# How a Nanobody Grips a Ferredoxin-Type Domain

The surface this binder covers is mixed. It has an oily helical patch, a ridge of polar and positively charged side chains, and exposed tryptophans near a glycine-containing loop. It belongs to a 2Fe-2S ferredoxin-type domain-containing protein, a class that holds an iron-sulfur cluster used in electron transfer. The binder is a nanobody. All structures and binding outcomes here are computed, not measured.

Target sequence: MPKVVILKDGLRHEGEVRPNTNLVVRAGIKQFPFPHLRYSCGMGKCATCTCKVHQGAEHLAEPNWKEKKQLGERLEQGYRLACQLWINHDIEISQDDATAS

Starting nanobody, the first baseline: QVKLEESGGGSVQTGGSLRLTCAASGRTDSRALMGWFRQAPGKEREFVSGILWDTGTTGYADSVKGRFTISRDNAKNTVDLQMNSLKPEDTAIYYCAALTMYRDGDGYEFYFYWGQGTQVTVSS

Predicted complex (target, then binder):
Amino acid sequence: MPKVVILKDGLRHEGEVRPNTNLVVRAGIKQFPFPHLRYSCGMGKCATCTCKVHQGAEHLAEPNWKEKKQLGERLEQGYRLACQLWINHDIEISQDDATAS
Amino acid sequence: QVKLEESGGGSVQTGGSLRLTCAASGRTDSRALMGWFRQAPGKEREFVSGILWDTGTTGYADSVKGRFTISRDNAKNTVDLQMNSLKPEDTAIYYCAALTMYRDGDGYEFYFYWGQGTQVTVSS
């Protein structure tokens, strides 16, 4: 099972998820990564779920059009929209506040 | 479009049980999860329980863990909430919700659909 690490507010949060998991959907039923994952719309129309991918980015699908629209050049800095990601391999992300970008 | 229809609400005494059922119809093939929210008078709508449709993984608000059980029936397109050991603070309108996934190009959108609500009243 993929191991997911979320770094937020100086803390490390770990859990395992089934393959082909969307973390925002899972948090929606109060399962890990709830309450640690920051998100709002779930539609790729806002940037609230923005995360920086530190490990495992090579296993993610190419950024989709919503990520390109919301993140622009930040995609080159390793940022993705968590609501647009489907997890199939170990991954480590951070959602420190905007100052952590 | 998904249409949601709740049933099973009513009045019971503290310690009693009720079983809520939500029937989904329409375009249910893109459903990512279904669940229950509730709203007591003067309060905001809050999450009660949900189930991921593909895996059957369940989740519960802390206030109902151990007392409520959510289950699904794929053939009937229904989700049930078995509510045991009811307390007066469980009094609320219970709303069924469905989260559907919509593809928009290579992107994903998730939309909530809501039922009309069913009243649950727990007397002391």

Numbering is sequential along each chain. In the starting model, binder Leu33, Leu52 and Leu99 cover target Val25 and Ile29. Binder Thr55 and Thr57 meet target Arg18 and Gln31. CDR3 does the rest, reaching target Asn64, Trp65, Lys66, Gln84, Trp86, Gly42 and Met43.

## The CDR3 Tip near Trp86

One mutant combines p.Gly107Pro with p.Tyr108Leu. In the baseline, Gly107 only grazes target Asn64, Trp65, Lys66 and Gln84, while Tyr108 lies against Gln84 and Trp86 and its backbone hydrogen-bonds to Gln84. I'm tempted to drop this mutant from the panel. Would that mean missing a better binder?

No, drop it; binding is predicted to decline sharply, and the baseline stays. The model gives no settled contacts for either new residue. Leucine lacks tyrosine's aromatic ring, and proline is stiffer than glycine, so either could plausibly disturb the tip.

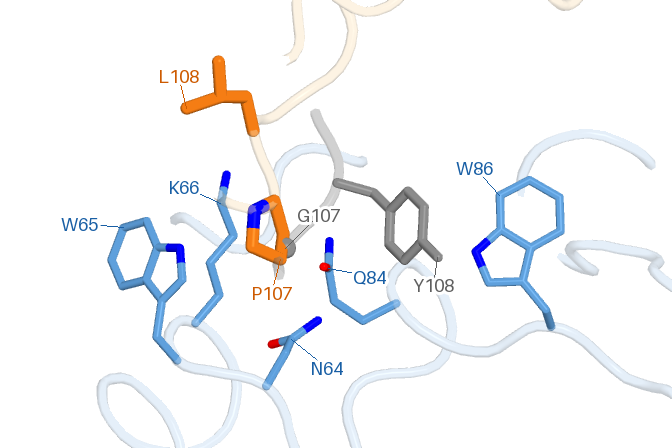
Close-up of p.Gly107Pro and p.Tyr108Leu laid onto the earlier pose, with old side chains gray, new ones orange, and target Asn64, Trp65, Lys66, Gln84 and Trp86 blue. Dashes in these pictures mark polar contacts in a single prediction; only those that persist from model to model count as bonds in the text.

The next mutant pairs p.Gly50Asn with p.Tyr108Trp. Gly50 grazes target Ile29; Tyr108 has the Gln84 and Trp86 contacts just described. True or false: this pair would boost the binder's affinity for the target.

False; predicted affinity stays about level, and the baseline is kept. Trp108 retains the backbone bond to Gln84 and the contact with Trp86, while Asn50 finds no lasting partner. Exchanging one large aromatic for another probably preserves most of what position 108 offers.

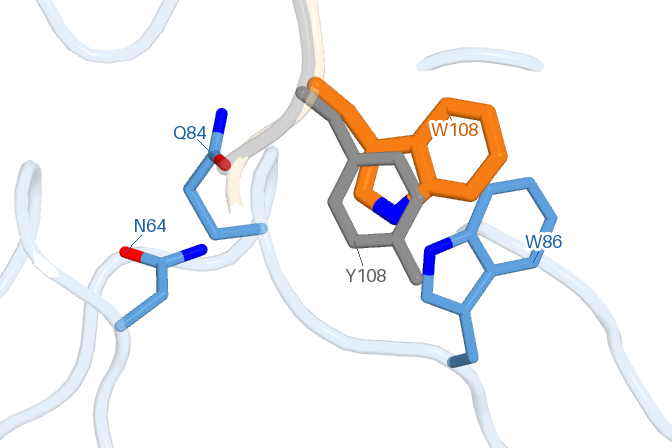
Close-up of p.Tyr108Trp with target Asn64, Gln84 and Trp86.

## CDR2 and the CDR3 Loop

This mutant carries p.Leu52Ile, p.Thr55Gly and p.Gly107Tyr. Leu52 sits on target Val25 and Ile29, Thr55 rests against Arg18, and Gly107 grazes its four neighbours. Would you expect these substitutions to loosen the binder's hold on the target?

Yes, the hold is predicted to loosen, and the baseline remains. No reliable contacts can be read for the three new residues. Glycine at 55 has no side chain to offer Arg18, which may contribute, but the three effects cannot be separated.

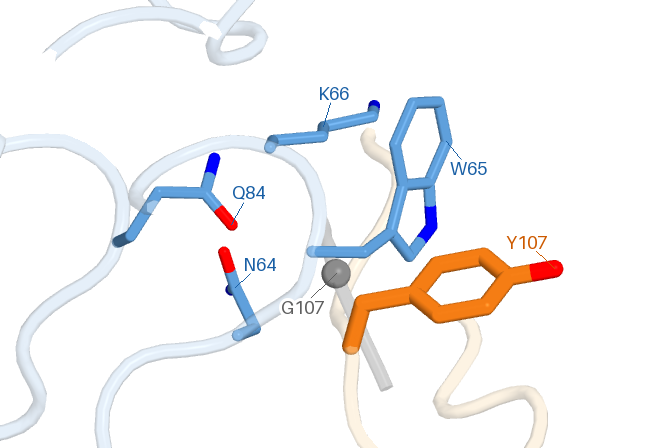
Close-up of p.Gly107Tyr with target Asn64, Trp65, Lys66 and Gln84.

Now p.Tyr108Ala joins p.Tyr111Thr. Tyr108 covers target Gln84 and Trp86, and Tyr111 leans on Met43. I'm tempted to drop this mutant from the panel. Would that mean missing a better binder?

No, drop it; binding is predicted to decline, and the baseline holds its place. The new contacts are too uncertain to interpret. Both substitutions remove an aromatic ring, so lost surface coverage is a reasonable suspect.

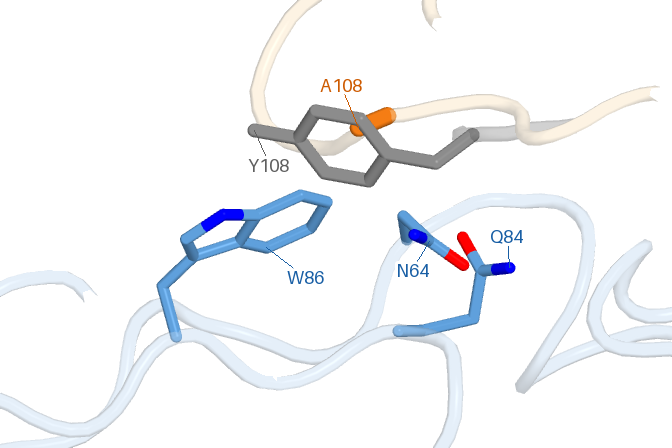
Close-up of p.Tyr108Ala with target Asn64, Gln84 and Trp86.

## The Acidic Stretch of CDR3

Here p.Asp104Trp meets p.Asp106Glu. Asp104 contacts target Trp65 and Lys66, with a backbone hydrogen bond to Trp65. Asp106 touches Asn64, bonds to it through its own backbone, and uses its side chain to hydrogen-bond to the backbone of Trp65. True or false: this mutant would boost the binder's affinity for the target.

False; predicted affinity drops a long way, and the baseline is unchanged. Neither new residue has a dependable position in the model. Glutamate keeps the charge of Asp106 but is longer, while tryptophan at 104 is bulky and uncharged; either change may upset this stretch.

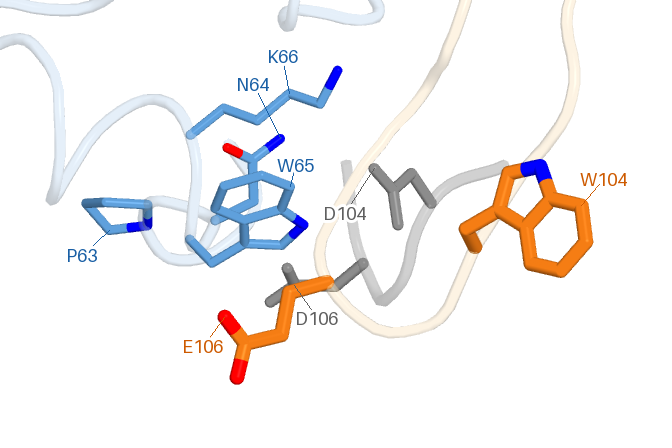
Close-up of p.Asp104Trp and p.Asp106Glu laid onto the earlier pose, with target Pro63, Asn64, Trp65 and Lys66.

Next come p.Tyr108Glu and p.Glu109Asp. Tyr108 covers target Gln84 and Trp86; Glu109 touches Met43 and forms a salt bridge with Lys66. Would you expect this mutant to loosen the binder's hold on the target?

Yes, it is predicted to loosen greatly, so the baseline stays. The modelled contacts are not clear enough to read. Glutamate replaces an aromatic ring with a charge beside Trp86, and aspartate is a shorter partner for Lys66, so both changes are plausible contributors.

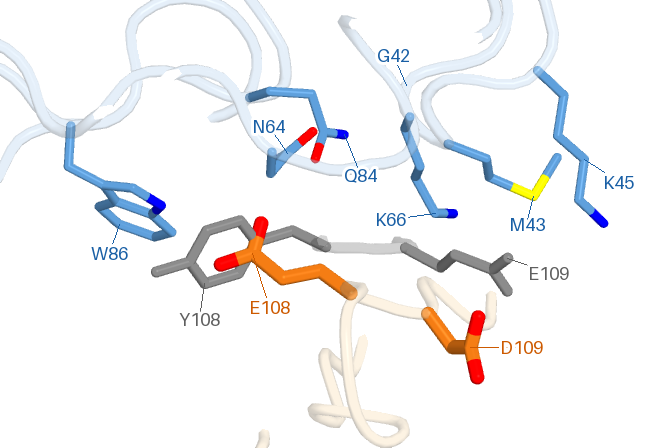
Close-up of p.Tyr108Glu and p.Glu109Asp laid onto the earlier pose, with target Gly42, Met43, Lys45, Asn64, Lys66, Gln84 and Trp86.

Another mutant has p.Gly107His and p.Tyr111His. Gly107 grazes target Asn64, Trp65, Lys66 and Gln84, and Tyr111 rests on Met43. I'm tempted to drop it from the panel. Would that mean missing a better binder?

No, drop it; a large decline in binding is predicted, and the baseline survives. The model does not settle on contacts for either histidine. The added bulk at 107 may be a burden, though the pair leaves the blame shared.

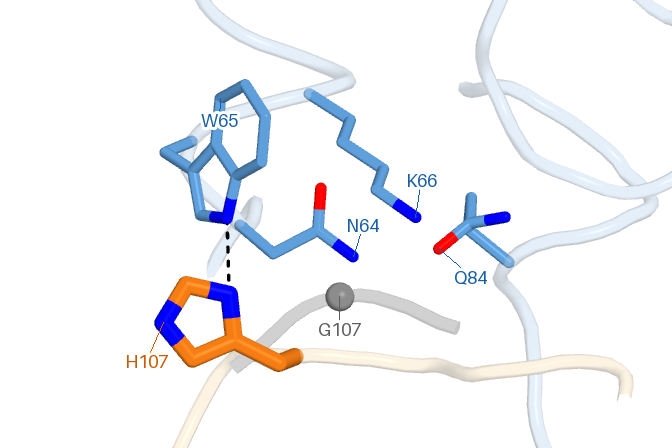
Close-up of p.Gly107His with target Asn64, Trp65, Lys66 and Gln84.

## From Arg18 to Met43

This mutant joins p.Thr55Asp to p.Phe110Arg. Thr55 rests against target Arg18. Phe110 covers Asn22, Val25 and Trp86, and its backbone hydrogen-bonds with that of Gly42. True or false: the pair would boost the binder's affinity for the target.

True, predicted affinity rises by a large margin, and this mutant becomes the baseline. Asp55 still touches Arg18, now with an opposite charge that may help. Arg110 gives up Phe110's contacts and lies against Gly42 and Met43. Several neighbouring contacts are also lost, so the contacts alone do not explain the size of the gain.

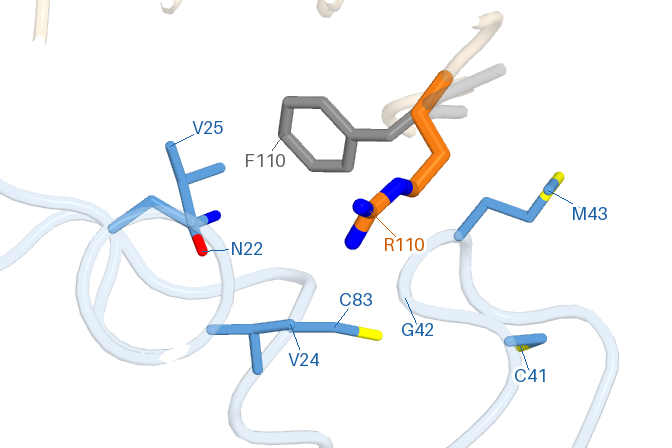
Close-up of p.Phe110Arg with target Asn22, Val24, Val25, Cys41, Gly42, Met43 and Cys83.

## CDR2 beside Gln31

On the new baseline, p.Thr57Leu is combined with p.Thr58Pro. Thr57 sits against target Gln31, and the backbone of Thr58 hydrogen-bonds to the same residue. Would you expect this mutant to loosen the binder's hold on the target?

No, the hold is predicted to tighten, and this mutant becomes the baseline. Leu57 touches Arg26 as well as Gln31, Pro58 keeps the backbone bond, and Asp55 now forms a salt bridge with Arg18. That charge pairing may help, but the two substitutions cannot be credited separately.

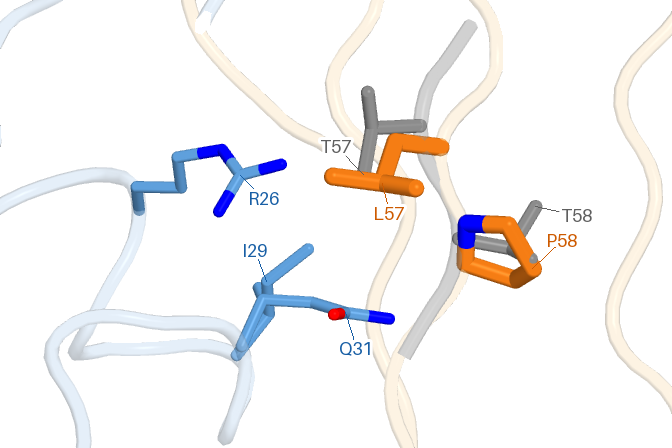
Close-up of p.Thr57Leu and p.Thr58Pro with target Arg26, Ile29 and Gln31.

Now p.Pro58Glu comes with p.Gly107Val. Pro58 has its backbone bond to target Gln31; Gly107 still only grazes its neighbours. I'm tempted to drop this mutant from the panel. Would that mean missing a better binder?

No, drop it; binding is predicted to fall steeply, and the baseline stands. Glu58 keeps the bond to Gln31, and Val107 gains contact with Asn64, Trp65 and Lys66. Yet Asp104 and Asp106 lose their hydrogen bonds to Trp65, and Tyr108 loses its bond to Gln84. Bulk at 107 may be displacing more useful contacts.

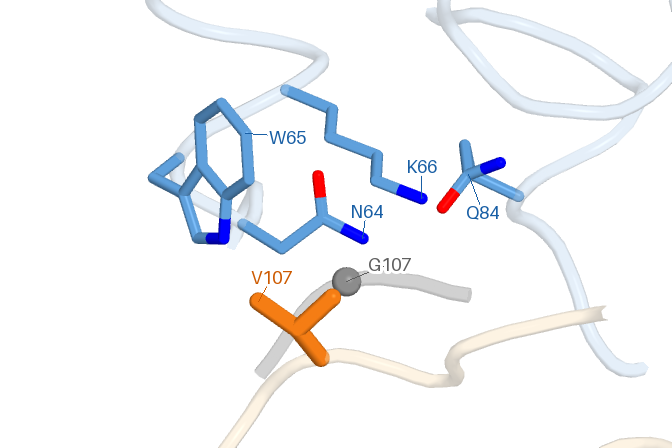
Close-up of p.Gly107Val with target Asn64, Trp65, Lys66 and Gln84.

The following mutant contains p.Ile51Gly and p.Gly107Phe. Ile51 brushes target Ile29, and Gly107 has the same light contacts as before. True or false: it would boost the binder's affinity for the target.

False; predicted affinity falls far, and the baseline is retained. The model offers no trustworthy contacts for the new residues. Loss of an oily side chain at 51 and added bulk at 107 are both possible causes.

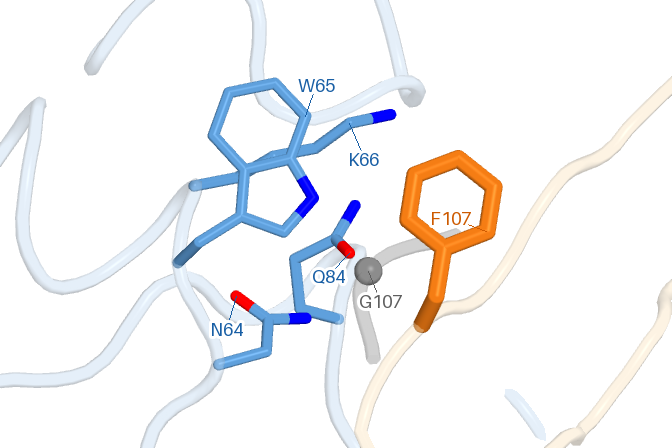
Close-up of p.Gly107Phe with target Asn64, Trp65, Lys66 and Gln84.

## CDR1 and CDR3 around Val25 and Trp86

Three substitutions arrive together: p.Arg31Ile, p.Ala32Leu and p.Thr100Arg. Arg31 and Thr100 have no steady target contact, while Ala32 just reaches target Val25. Would you expect this mutant to loosen the binder's hold on the target?

No, the predicted hold is about the same, and the baseline does not change. Leu32 now covers Val25 and Trp86, but Met101 loses its contact with Val25. That exchange may partly explain the level result; Ile31 and Arg100 remain without steady contacts.

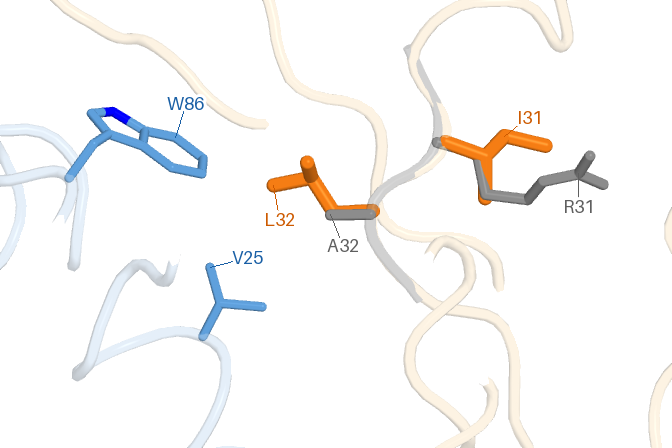
Close-up of p.Arg31Ile and p.Ala32Leu with target Val25 and Trp86.

Next, p.Asp106Tyr is paired with p.Tyr108Lys. Asp106 contacts target Asn64 and hydrogen-bonds to the backbone of Trp65 through its side chain. Tyr108 lies on Trp86, with backbone bonds to Lys66 and Gln84. I'm tempted to drop this mutant from the panel. Would that mean missing a better binder?

No, drop it; a severe loss of binding is predicted, and the baseline stays. No firm contacts emerge for the new residues. The pair removes an acid at 106 and an aromatic ring at 108, and either loss could matter.

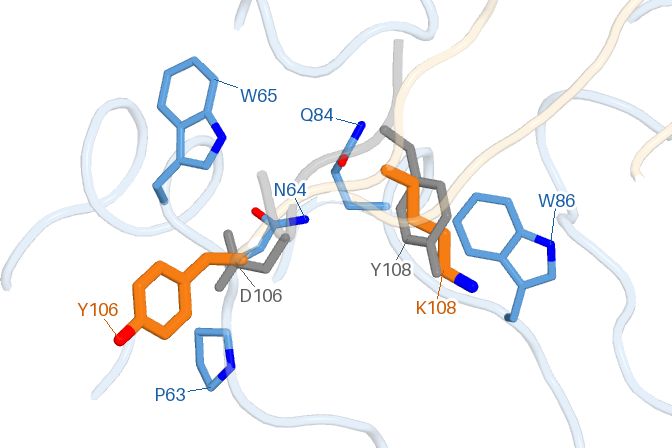
Close-up of p.Asp106Tyr and p.Tyr108Lys with target Pro63, Asn64, Trp65, Gln84 and Trp86.

This mutant brings together p.Ala32Leu, p.Tyr108Trp and p.Tyr111Thr. Ala32 just reaches target Val25, Tyr108 covers Trp86 with backbone bonds to Lys66 and Gln84, and Tyr111 has no steady contact in this baseline. True or false: the trio would boost the binder's affinity for the target.

True, predicted affinity goes up, and the trio joins the baseline. Leu32 settles on Val25, Trp108 keeps all of Tyr108's listed contacts, and Thr111 stays without a steady one. Fuller oily coverage of Val25 may help, but no single substitution can claim the gain.

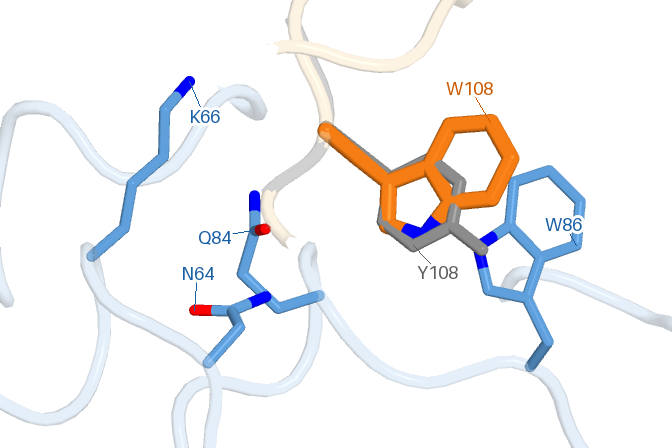
Close-up of p.Tyr108Trp with target Asn64, Lys66, Gln84 and Trp86.

## Gly42 and the Trp65 Ridge

Here p.Gly107Glu accompanies p.Arg110Lys. Gly107 grazes target Asn64, Trp65, Lys66 and Gln84; Arg110 lies against Gly42 and Met43. Would you expect this mutant to loosen the binder's hold on the target?

Yes, it is predicted to loosen greatly, and the baseline remains. Lys110 touches Val25 and Met43, and its side chain hydrogen-bonds to the backbones of Gly42 and Cys83. Glu107 meets Asn64 and Trp65, but Asp104 and Asp106 lose their hydrogen bonds to Trp65. The larger residue at 107 may be disturbing them.

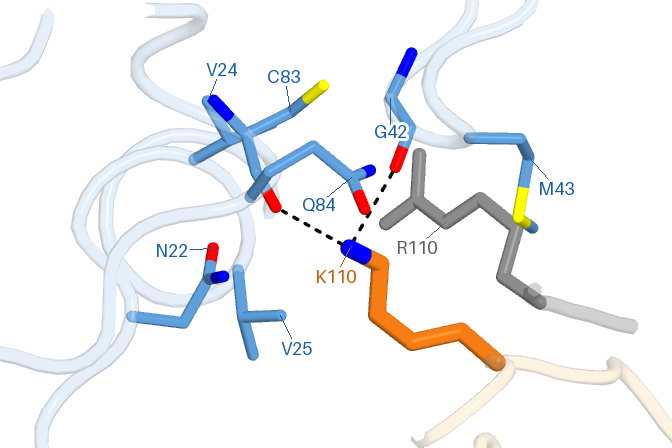
Close-up of p.Arg110Lys with target Asn22, Val24, Val25, Gly42, Met43, Cys83 and Gln84.

Another trio is p.Leu32Glu, p.Asp106Met and p.Glu109Trp. Leu32 covers target Val25, Asp106 touches Asn64 and bonds to the Trp65 backbone, and Glu109 forms a salt bridge with Lys66. I'm tempted to drop this mutant from the panel. Would that mean missing a better binder?

No, drop it; binding is predicted to decline heavily, leaving the baseline in place. Glu32 only skims Val25 and Trp86, Met106 bonds to Trp65 through its backbone alone, and Trp109 has no steady contact. Losing the charge pair with Lys66 is one likely cost among several.

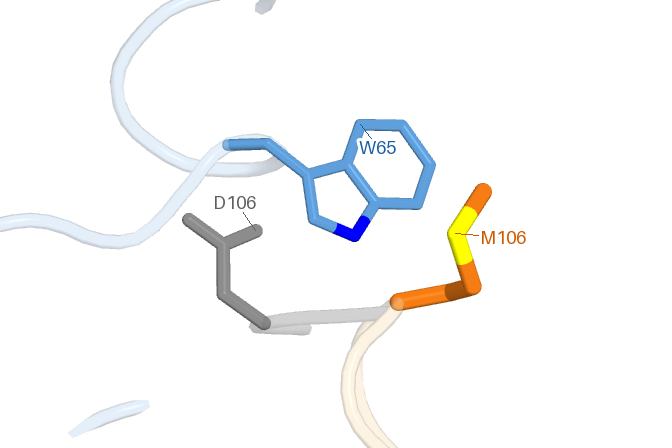
Close-up of p.Asp106Met with target Trp65, the old binder laid onto the new pose.

## Across the Three Loops

Now p.Leu32Ala is joined by p.Arg110Phe. Leu32 covers target Val25, and Arg110 rests against Gly42 and Met43. True or false: this mutant would boost the binder's affinity for the target.

False; predicted affinity drops substantially, and the baseline stays. Ala32 barely reaches Val25, while Phe110 touches Val25 and Gly42. Asp104 even gains a salt bridge with Lys66, so the contacts do not fully explain the loss. Reduced coverage by the smaller Ala32 may play a part.

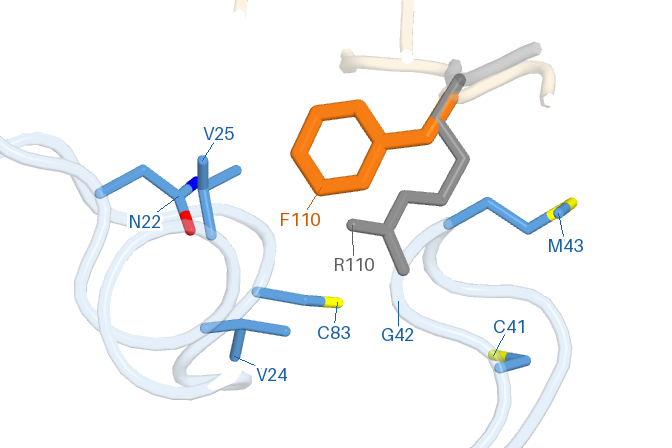
Close-up of p.Arg110Phe with target Asn22, Val24, Val25, Cys41, Gly42, Met43 and Cys83.

Consider p.Asp55Thr, p.Leu57Thr and p.Glu109His together. Asp55 has a salt bridge with target Arg18, Leu57 sits on Gln31, and Glu109 has a salt bridge with Lys66. Would you expect this mutant to loosen the binder's hold on the target?

Yes, a large loosening is predicted, and the baseline is kept. The new contacts cannot be read with confidence. The trio removes two acids that face positively charged target residues, a plausible reason for the loss.

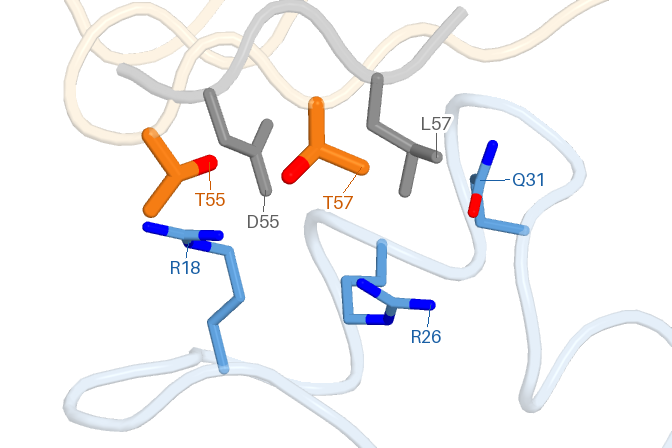
Close-up of p.Asp55Thr and p.Leu57Thr with target Arg18, Arg26 and Gln31.

The overall best is therefore the baseline carrying Leu32, Asp55, Leu57, Pro58, Trp108, Arg110 and Thr111. It is predicted to bind far better than the starting nanobody.

Best design: QVKLEESGGGSVQTGGSLRLTCAASGRTDSRLLMGWFRQAPGKEREFVSGILWDDGLPGYADSVKGRFTISRDNAKNTVDLQMNSLKPEDTAIYYCAALTMYRDGDGWERTFYWGQGTQVTVSS

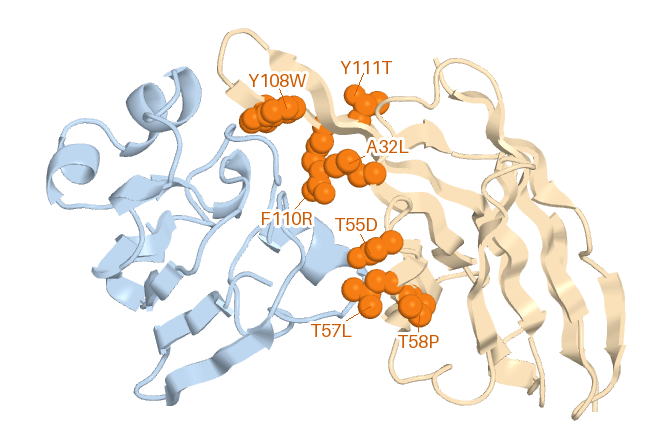
The whole final complex, with the target pale blue, the binder pale orange, and side chains that differ from the start shown as orange spheres.

## What This Target Wants from a Binder

The predictions favor oily side chains over target Val25 and Ile29. Leu33, Leu52 and Leu99 serve there, and Leu32 adds cover, though its own share of any gain is unproven. Near Arg18, they favor an acid at 55; beside Gln31, Leu57 and Pro58 work as a pair.

In CDR3, the predictions favor keeping Asp104, Asp106 and Glu109 along the Asn64, Trp65 and Lys66 ridge. Every mutant that alters one of them fares far worse, though always with other changes present. Position 108 favors a large aromatic against Trp86: tyrosine and tryptophan both serve, while mutants with leucine, alanine, glutamate or lysine there all decline.

Position 107 favors glycine. Proline, tyrosine, histidine, valine, phenylalanine and glutamate all appear in weaker mutants, even when they add contacts, so filling that space looks unwise. Position 110 favors arginine near Gly42 and Met43, although its contacts do not show why, and the lysine and phenylalanine mutants also carry other changes. Above all, a new contact is no guarantee of a better predicted binder if its neighbours lose theirs.